Engineer: The target is a Sel1 repeat family protein from Litoribrevibacter.

Target sequence: MRLFQFCADRGHVLASSVYGHILLFRGVSPWDKKQGVDYLSYAAEQGDAKAAYQMSELISEETFGLQGDEGRIFGYLLMAAKADHLLAQQKLLALVESGSVHRLADMNSTDKAFIKQLQSRHC

Starting minibinder sequence: MSYFSENELEAIADKVIAYGQSGKYTEEEALAKVREFIREMLGEDDDELIREAEDAIYFLFNI

In silico complex, binder last:
């Protein structure tokens, strides 16, 4: 697993997303899994929609040693939704509709406006 | 011995990503391009490298 490492290590966002997934699915050691999560979280923080959505799914399923954390799941879904990931937008709205009012109250005004815009477009 | 330098591996990775992200190809076409690029144009028959590139194409199209 060497093809994408140098691009990812140089901060290439899409290569980090790709390499992270390869490490998680093809890696055999706990170190490969941890590196994979680290590359995916980097890509997500840089705006990669697929990486952010995948992080939300991994945390939700507690896959590859990740601990479930509703705050992290919500945060990654929001990142993916802001990057136009349609399934993430649907899941984010489902969480809001289920009464996750505390998370809305803690959000900045820009993110609140984004969610309101999504709600009106969902109709 | 390594068959490719760090810069050569990076160039291959960039090309693989371009095939998967260009919007010009179906998944099958991108896989064929990647196999052709690695095996014929680079003079290397490295099945592990080709498999890694194929996984990347799968990810770019399906994940």
């Amino acid at each position: 697993m060497r093809l994408f490492q140098f691009c990812a290590d140089r901060g290439h966002v899409l290569a980090s997303s790709v390499y992270g997934h390869i490490l998680l699915f093809r890696g055999v050691s706990p170190w490969d899994k941890k590196q994979g999560v680290d590359y995916l979280s980097y890509a997500a923080e840089q705006g990669d929609a697929k990486a952010a959505y995948q992080m939300s799914e991994l945390i939700s399923e507690e896959t590859f040693g990740l601990q479930g954390d509703e705050g992290r799941i919500f945060g990654y879904l929001l990142m993916a939704a802001k990057a136009d990931h349609l399934l993430a937008q649907q899941k984010l709205l489902a969480l809001v509709e289920s009464g996750s009012v505390h998370r809305l109250a803690d959000m900045n005004s820009t993110d609140k406006a984004f969610i309101k815009q999504l709600q009106s477009r969902h109709c | 011995m390594s068959y490719f330098s760090e810069n050569e591996l990076e160039a291959i990775a960039d090309k693989v990503i371009a095939y998967g992200q260009s919007g010009k190809y179906t998944e099958e076409e991108a896989l064929a391009k990647v196999r052709e690029f690695i095996r014929e144009m680079l003079g290397e028959d490295d099945d592990e490298l080709i498999r890694e590139a194929e996984d990347a194409i799968y990810f770019l199209f399906n994940i």

Analyst: All the structures and binding outcomes we discuss are computed predictions, not measurements.

Engineer: What does Glu6→Asn + Asn7→Gln, in the binder's first helix, do?

Analyst: This candidate is predicted to bind better than the starting design and becomes the current lead. Position 6 rests against the target's Phe6 before and after, while position 7 has no lasting contact in either form. The binder's Glu10 now also reaches Phe6. A shorter, neutral side chain may suit the space beside that ring, but neither mutation can be credited alone.

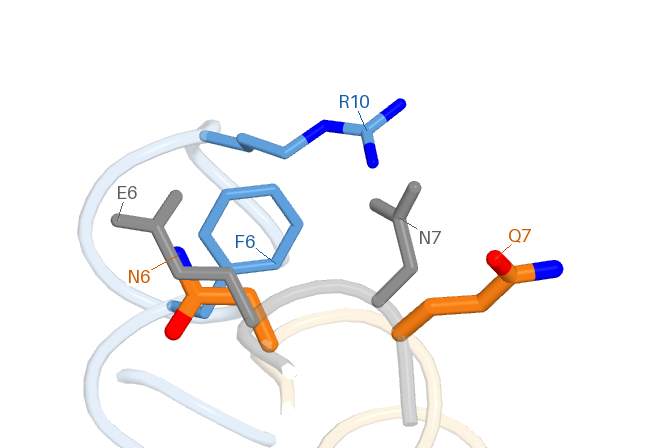
Glu6→Asn + Asn7→Gln near the target's Phe6 and Arg10, with old side chains gray, new ones orange and target residues blue. Here and below, any dashes link polar atoms that lie close in one sampled model; the discussion ignores those that don't recur across predictions.

Engineer: How about Leu60→Lys, in the third helix?

Analyst: That is a large predicted loss, so leucine stays. Leu60 lies against the target's Leu14 and Val18, and its backbone hydrogen-bonds to the target's Lys50. With lysine, the binder has no reliable placement. The likely problem is a charge forced onto a hydrophobic patch.

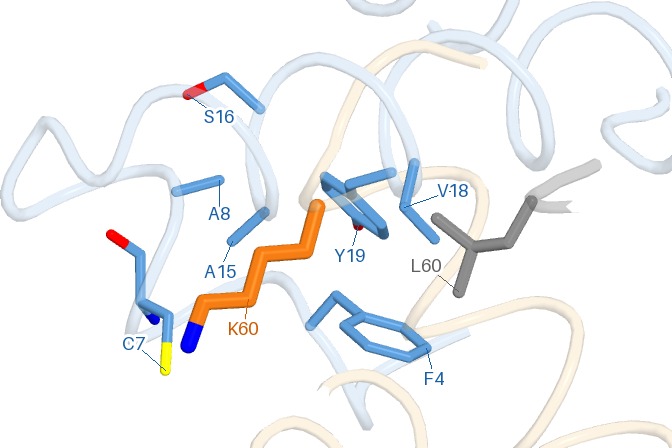
Leu60→Lys laid onto the earlier pose, with target residues including Phe4, Ala15 and Val18.

Engineer: And Ala13→Leu + Ile63→Thr, in the first helix and at the C-terminus?

Analyst: The calculation strongly disfavors the pair, and it is dropped. Ala13 nestles against the target's Leu3 and Phe4, and the Ile63 backbone hydrogen-bonds to the target's His85. The candidate yields no trustworthy bound arrangement. Leucine may be too bulky for the alanine's space, though threonine could share the blame.

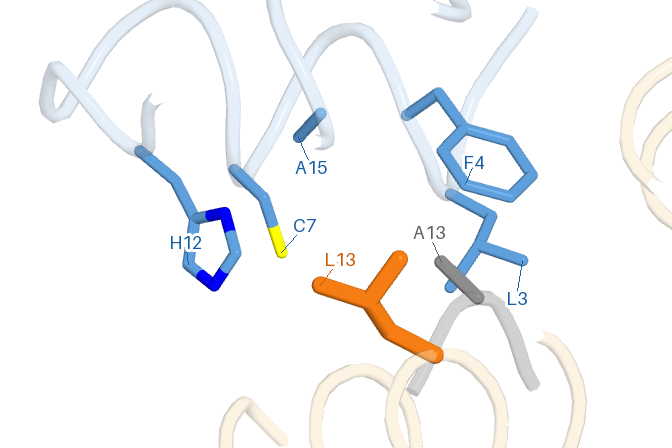
Ala13→Leu with target residues including Leu3, Phe4 and Cys7.

Engineer: What comes of Ala56→Ser + Phe59→Asp, both in the third helix?

Analyst: Predicted binding is about the same, so the current lead stands. Serine keeps alanine's contact with the target's Phe4. Phe59 lies across the target's Ser17, Val18, His21 and Lys50, whereas aspartate forms a salt bridge with the target's Arg26 and a hydrogen bond to its Met1 backbone. The binder shifts, and its first helix trades contacts too. New polar interactions may offset the missing ring, but in a different pose.

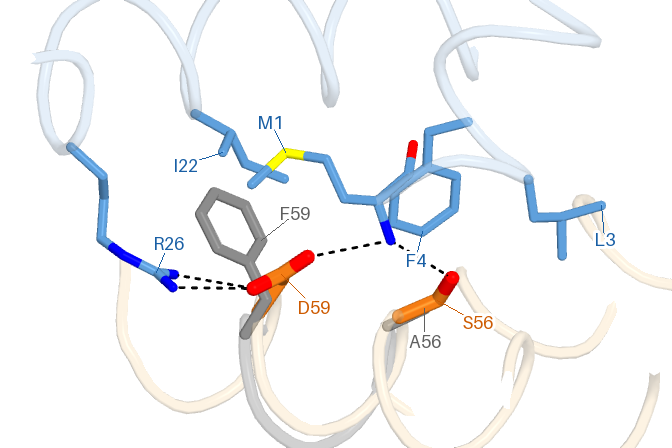
Ala56→Ser + Phe59→Asp, with the old binder laid onto the new pose, near the target's Met1, Phe4 and Arg26.

Engineer: What about Ile17→Tyr + Ala56→Ile, in the first and third helices?

Analyst: These are expected to reduce affinity sharply, and neither is kept. Ile17 touches the target's Phe4, Leu14 and Ala15, and Ala56 meets that same Phe4. With both enlarged, the binder cannot be placed with confidence. Crowding around the ring is plausible, although I can't assign it to either mutation.

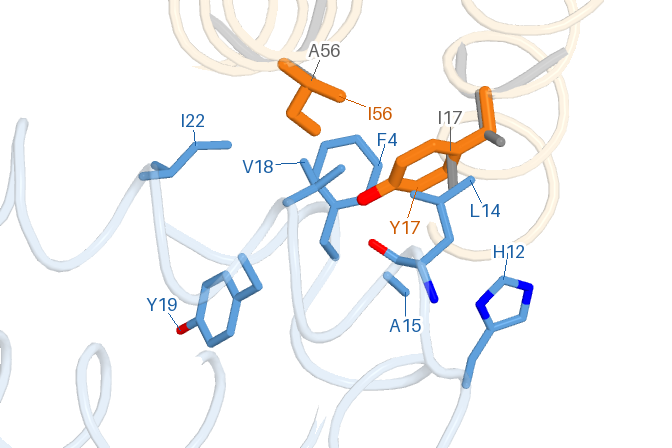
Ile17→Tyr + Ala56→Ile laid onto the earlier pose, with target residues including Phe4, Leu14 and Ala15.

Engineer: How does Asp55→Glu fare, in the third helix?

Analyst: It is a predicted gain, and this candidate becomes the current lead. Aspartate touches the target's Ile22 and Arg26, forming a salt bridge with the arginine. Glutamate still touches both without that bridge, and it also leans on and hydrogen-bonds to the target's His21. The binder's Tyr58 joins it at His21, while the binder's Gln21 leaves the target's Leu14. The extra methylene seems to supply the reach needed for the histidine.

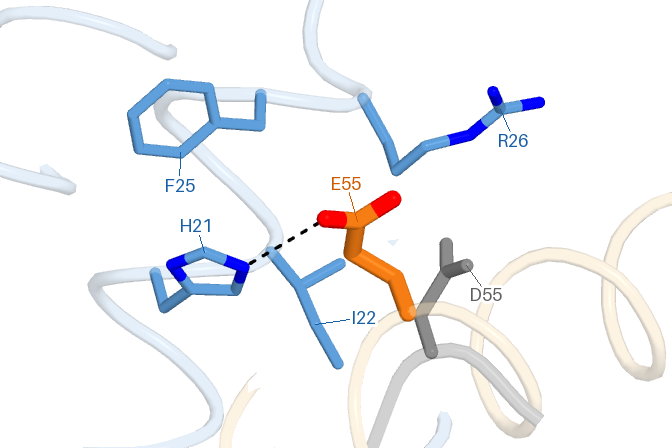
Asp55→Glu with the target's His21, Ile22, Phe25 and Arg26.

Engineer: And Glu52→Gln, one turn earlier in that helix?

Analyst: It is predicted to bind far worse, so glutamate stays. Glu52 contacts the target's Met1, Leu3 and Ile22 and hydrogen-bonds to the backbone of its Arg2 and Leu3. Glutamine retains only the interactions with Leu3. The binder's Tyr58 also leaves the target's His21, though its Gln21 regains the target's Leu14. A carboxylate can accept hydrogen bonds on both oxygens, which probably suits neighboring backbone NH groups better than an amide does.

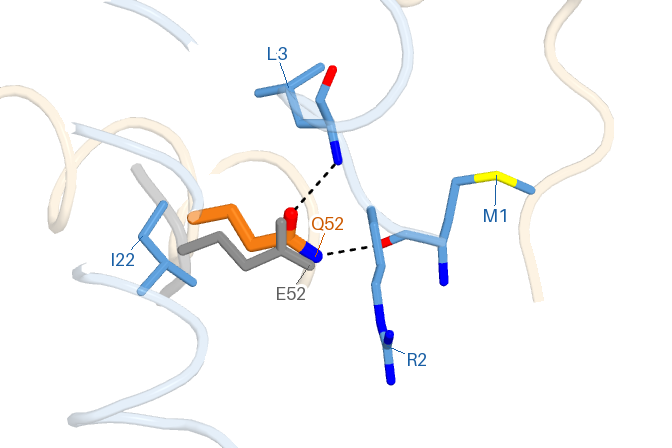
Glu52→Gln with the target's Met1, Arg2, Leu3 and Ile22.

Engineer: What happens with Asp14→Leu + Ile63→Val, in the first helix and at the C-terminus?

Analyst: The pair is predicted to boost binding, and both enter the current lead. Asp14 has no persistent partner, but leucine reaches the target's Cys7. Valine keeps isoleucine's contact with the target's Gln54 and the backbone hydrogen bond to its His85, and adds its Lys50. Elsewhere, the binder's Ser2 backbone bonds to the target's Arg2, and the binder's Ile17 and Gln21 meet the target's Ala15 and Leu14, respectively. Broader nonpolar contact may explain the gain, with each mutation's share unknown.

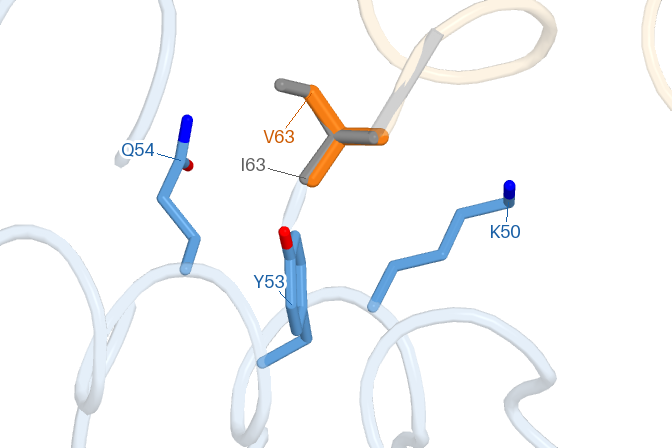
Ile63→Val with the target's Lys50, Tyr53 and Gln54.

Engineer: What about Glu52→Gln + Tyr58→Trp, in the third helix?

Analyst: A large predicted loss rules that candidate out. Glutamine touches the target's Arg2 and Leu3 but again lacks the hydrogen bond to the Arg2 backbone. Tryptophan gives up tyrosine's contact with the target's His21. The binder's Ser2 and Asp46 also lose their links to Arg2, and its Phe59 leaves the target's Gln54. Since Glu52→Gln is so costly alone, it may account for much of this.

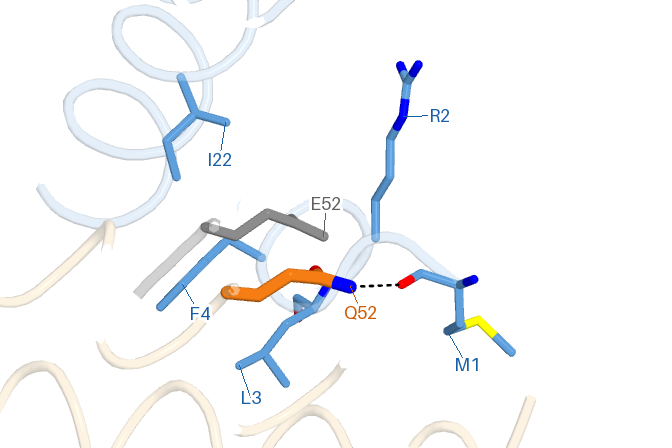
Glu52→Gln with the target's Met1, Arg2, Leu3, Phe4 and Ile22.

Engineer: And Phe4→Tyr, in the binder's N-terminal loop?

Analyst: Predicted affinity is essentially unchanged, and the mutation is not adopted. The phenylalanine has no stable target contact, while tyrosine rests against the target's Arg2. An added contact need not bring a predicted gain.

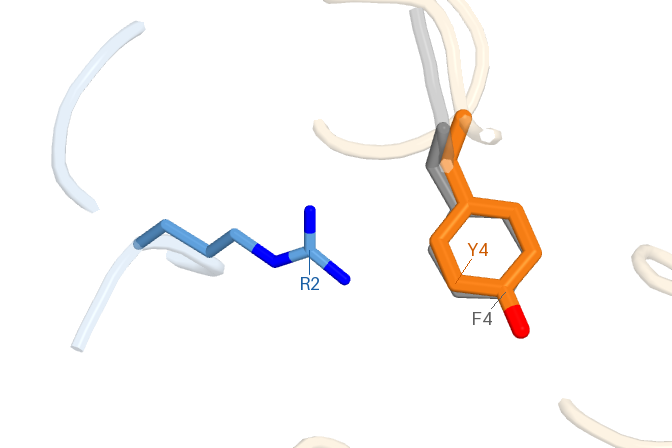
The binder's Phe4→Tyr beside the target's Arg2.

Engineer: How do the loop mutations Tyr3→Asn + Lys24→Leu do?

Analyst: The calculation finds little difference, so the current lead holds. Neither position engages the target steadily, before or after. The salt bridge from the binder's Asp46 to the target's Arg2 disappears, which suggests that it contributes little.

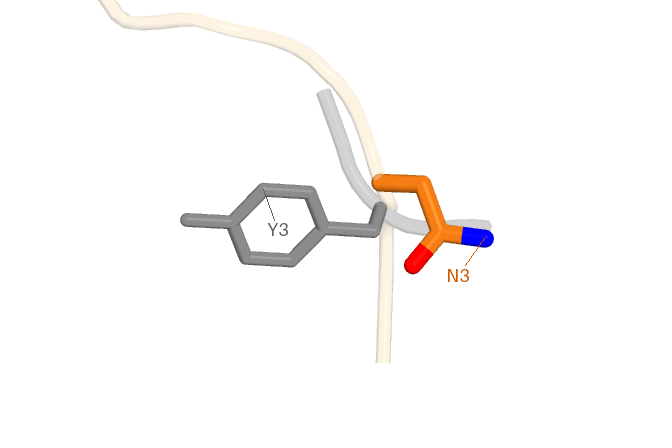
Tyr3→Asn, with no target residue close enough to be drawn.

Engineer: What does Glu52→Lys do, in the third helix?

Analyst: It is predicted to diminish binding greatly and is discarded. No credible bound position emerges. Glutamate accepts hydrogen bonds from the backbone of the target's Arg2 and Leu3, which lysine's ammonium group cannot do. A positive charge is probably also unwelcome near that arginine and the target's N-terminus.

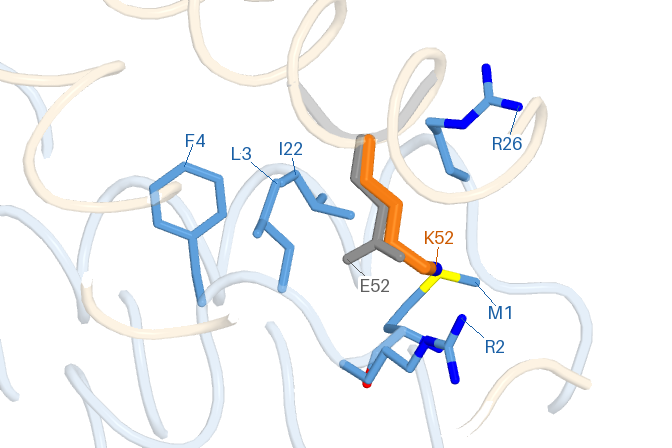
Glu52→Lys laid onto the earlier pose, with target residues including Met1, Arg2, Leu3 and Arg26.

Engineer: And Phe59→His, further along that helix?

Analyst: This candidate is predicted to bind worse, so phenylalanine remains. In the current lead it spans the target's Ser17, Val18, His21, Lys50 and Gln54. Histidine keeps most of that contact and hydrogen-bonds to Ser17 and Gln54, while the binder's Asp46 loses its salt bridge. Those new bonds may not repay the cost of taking a smaller, more polar ring out of water.

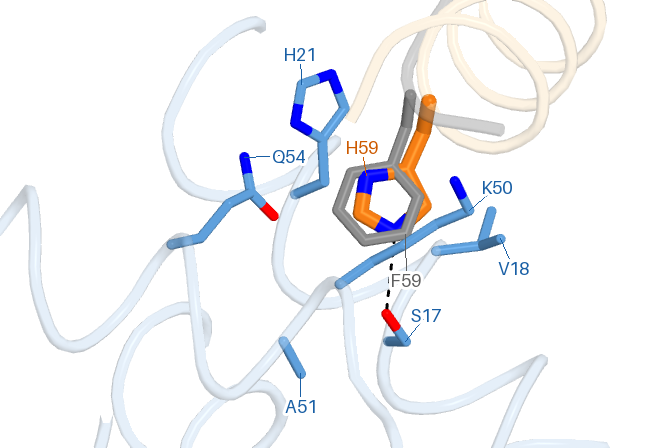
Phe59→His with target residues including Ser17, Val18, His21 and Gln54.

Engineer: How about Asn6→Leu + Tyr58→Leu, in the first and third helices?

Analyst: The pair is disfavored by the calculation and left behind. Leucine at position 6 touches the target's Phe6 as asparagine does, but leucine at 58 fails to hold tyrosine's contact with the target's His21. Losing that contact between rings is a reasonable explanation, though an effect at position 6 cannot be excluded.

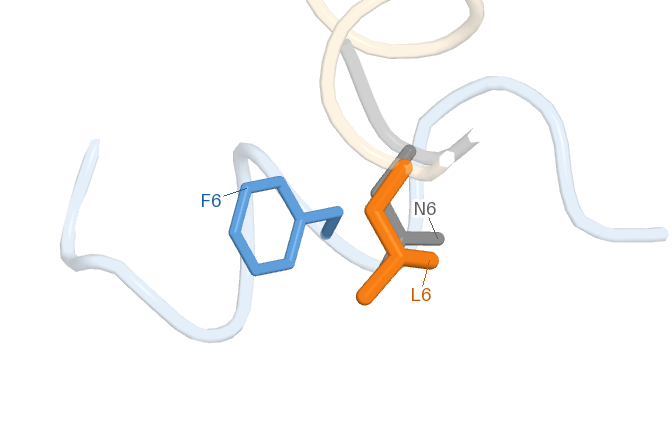
Asn6→Leu beside the target's Phe6.

Engineer: What comes of Arg51→Gln + Phe59→Ile, in the third helix?

Analyst: They are expected to reduce affinity, and the current lead is unchanged. Arg51 sits against the target's Arg26, a like charge, and neutral glutamine only grazes it. Isoleucine keeps the target's His21 but leaves the rest of phenylalanine's site for the target's Ile22 and Phe25. The binder's Glu55 and Tyr58 both lose His21, although its Glu52 and Val63 gain contacts. That rearrangement may outweigh any relief from repulsion, but the two mutations are not separated.

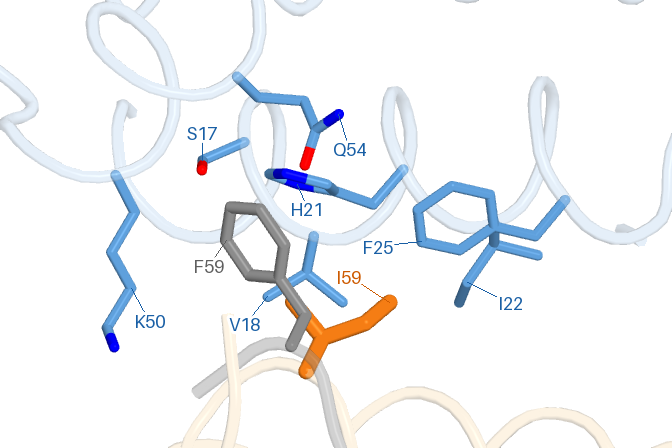
Phe59→Ile with target residues including Val18, His21, Ile22 and Phe25.

Engineer: And Ser2→Tyr + Leu60→Glu, in the N-terminal loop and third helix?

Analyst: The predicted loss is large, so neither carries forward. Tyrosine loses serine's backbone hydrogen bond to the target's Arg2. Glutamate keeps the backbone bond to the target's Lys50 but gives up leucine's contacts with its Leu14 and Val18. The binder's Asp46 and Tyr58 lose their partners too. Alongside Leu60→Lys, this suggests that either charge is a poor fit there, though Ser2→Tyr may contribute.

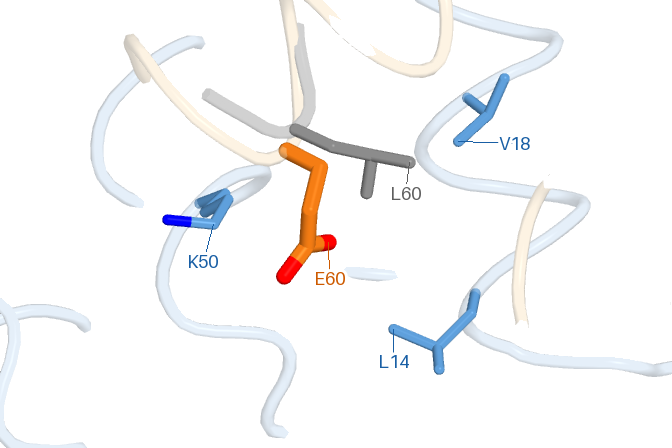
Leu60→Glu with the target's Leu14, Val18 and Lys50.

Engineer: Which design is best overall?

Analyst: The one carrying Glu6→Asn + Asn7→Gln + Asp14→Leu + Asp55→Glu + Ile63→Val. It is predicted to bind far better than the starting design, and its interface is modelled with confidence.

Final sequence: MSYFSNQELEAIALKVIAYGQSGKYTEEEALAKVREFIREMLGEDDDELIREAEEAIYFLFNV

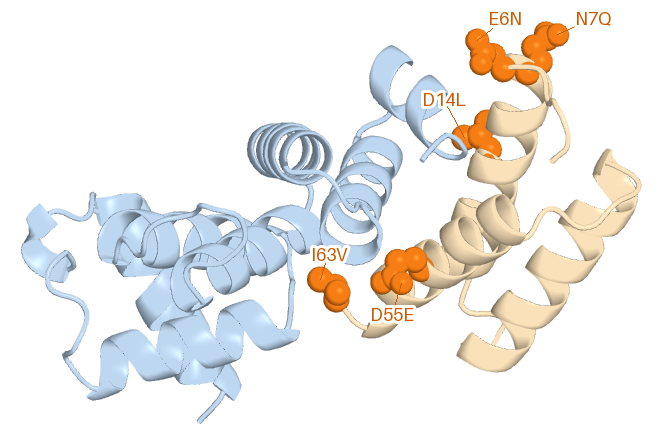
The whole final complex, with the target pale blue, the binder pale orange and side chains that differ from the start as orange spheres.

Engineer: What does this target want from a binder?

Analyst: The predictions favor hydrophobic cover for the target's Leu3, Phe4, Leu14 and Val18, supplied by the binder's first and third helices. That includes leucine at binder position 60, isoleucine at 17 and, apparently, small residues at 13 and 56. In this pose, phenylalanine is preferred at 59.

They also favor precisely placed polar groups: glutamate at 52 for the target's N-terminal backbone, and glutamate at 55, probably helped by tyrosine at 58, for the target's His21. The binder's Asn6 with Gln7, and its Leu14 with Val63, are supported as pairs.

The calculations argue against neutralizing or reversing the charge at 52, putting a charge at 60, or trading the ring at 59 for histidine's hydrogen bonds. Extra bulk at 13, 17 and 56 looks risky, though that evidence comes from paired mutations. The loop mutations at 3, 4 and 24 make little predicted difference.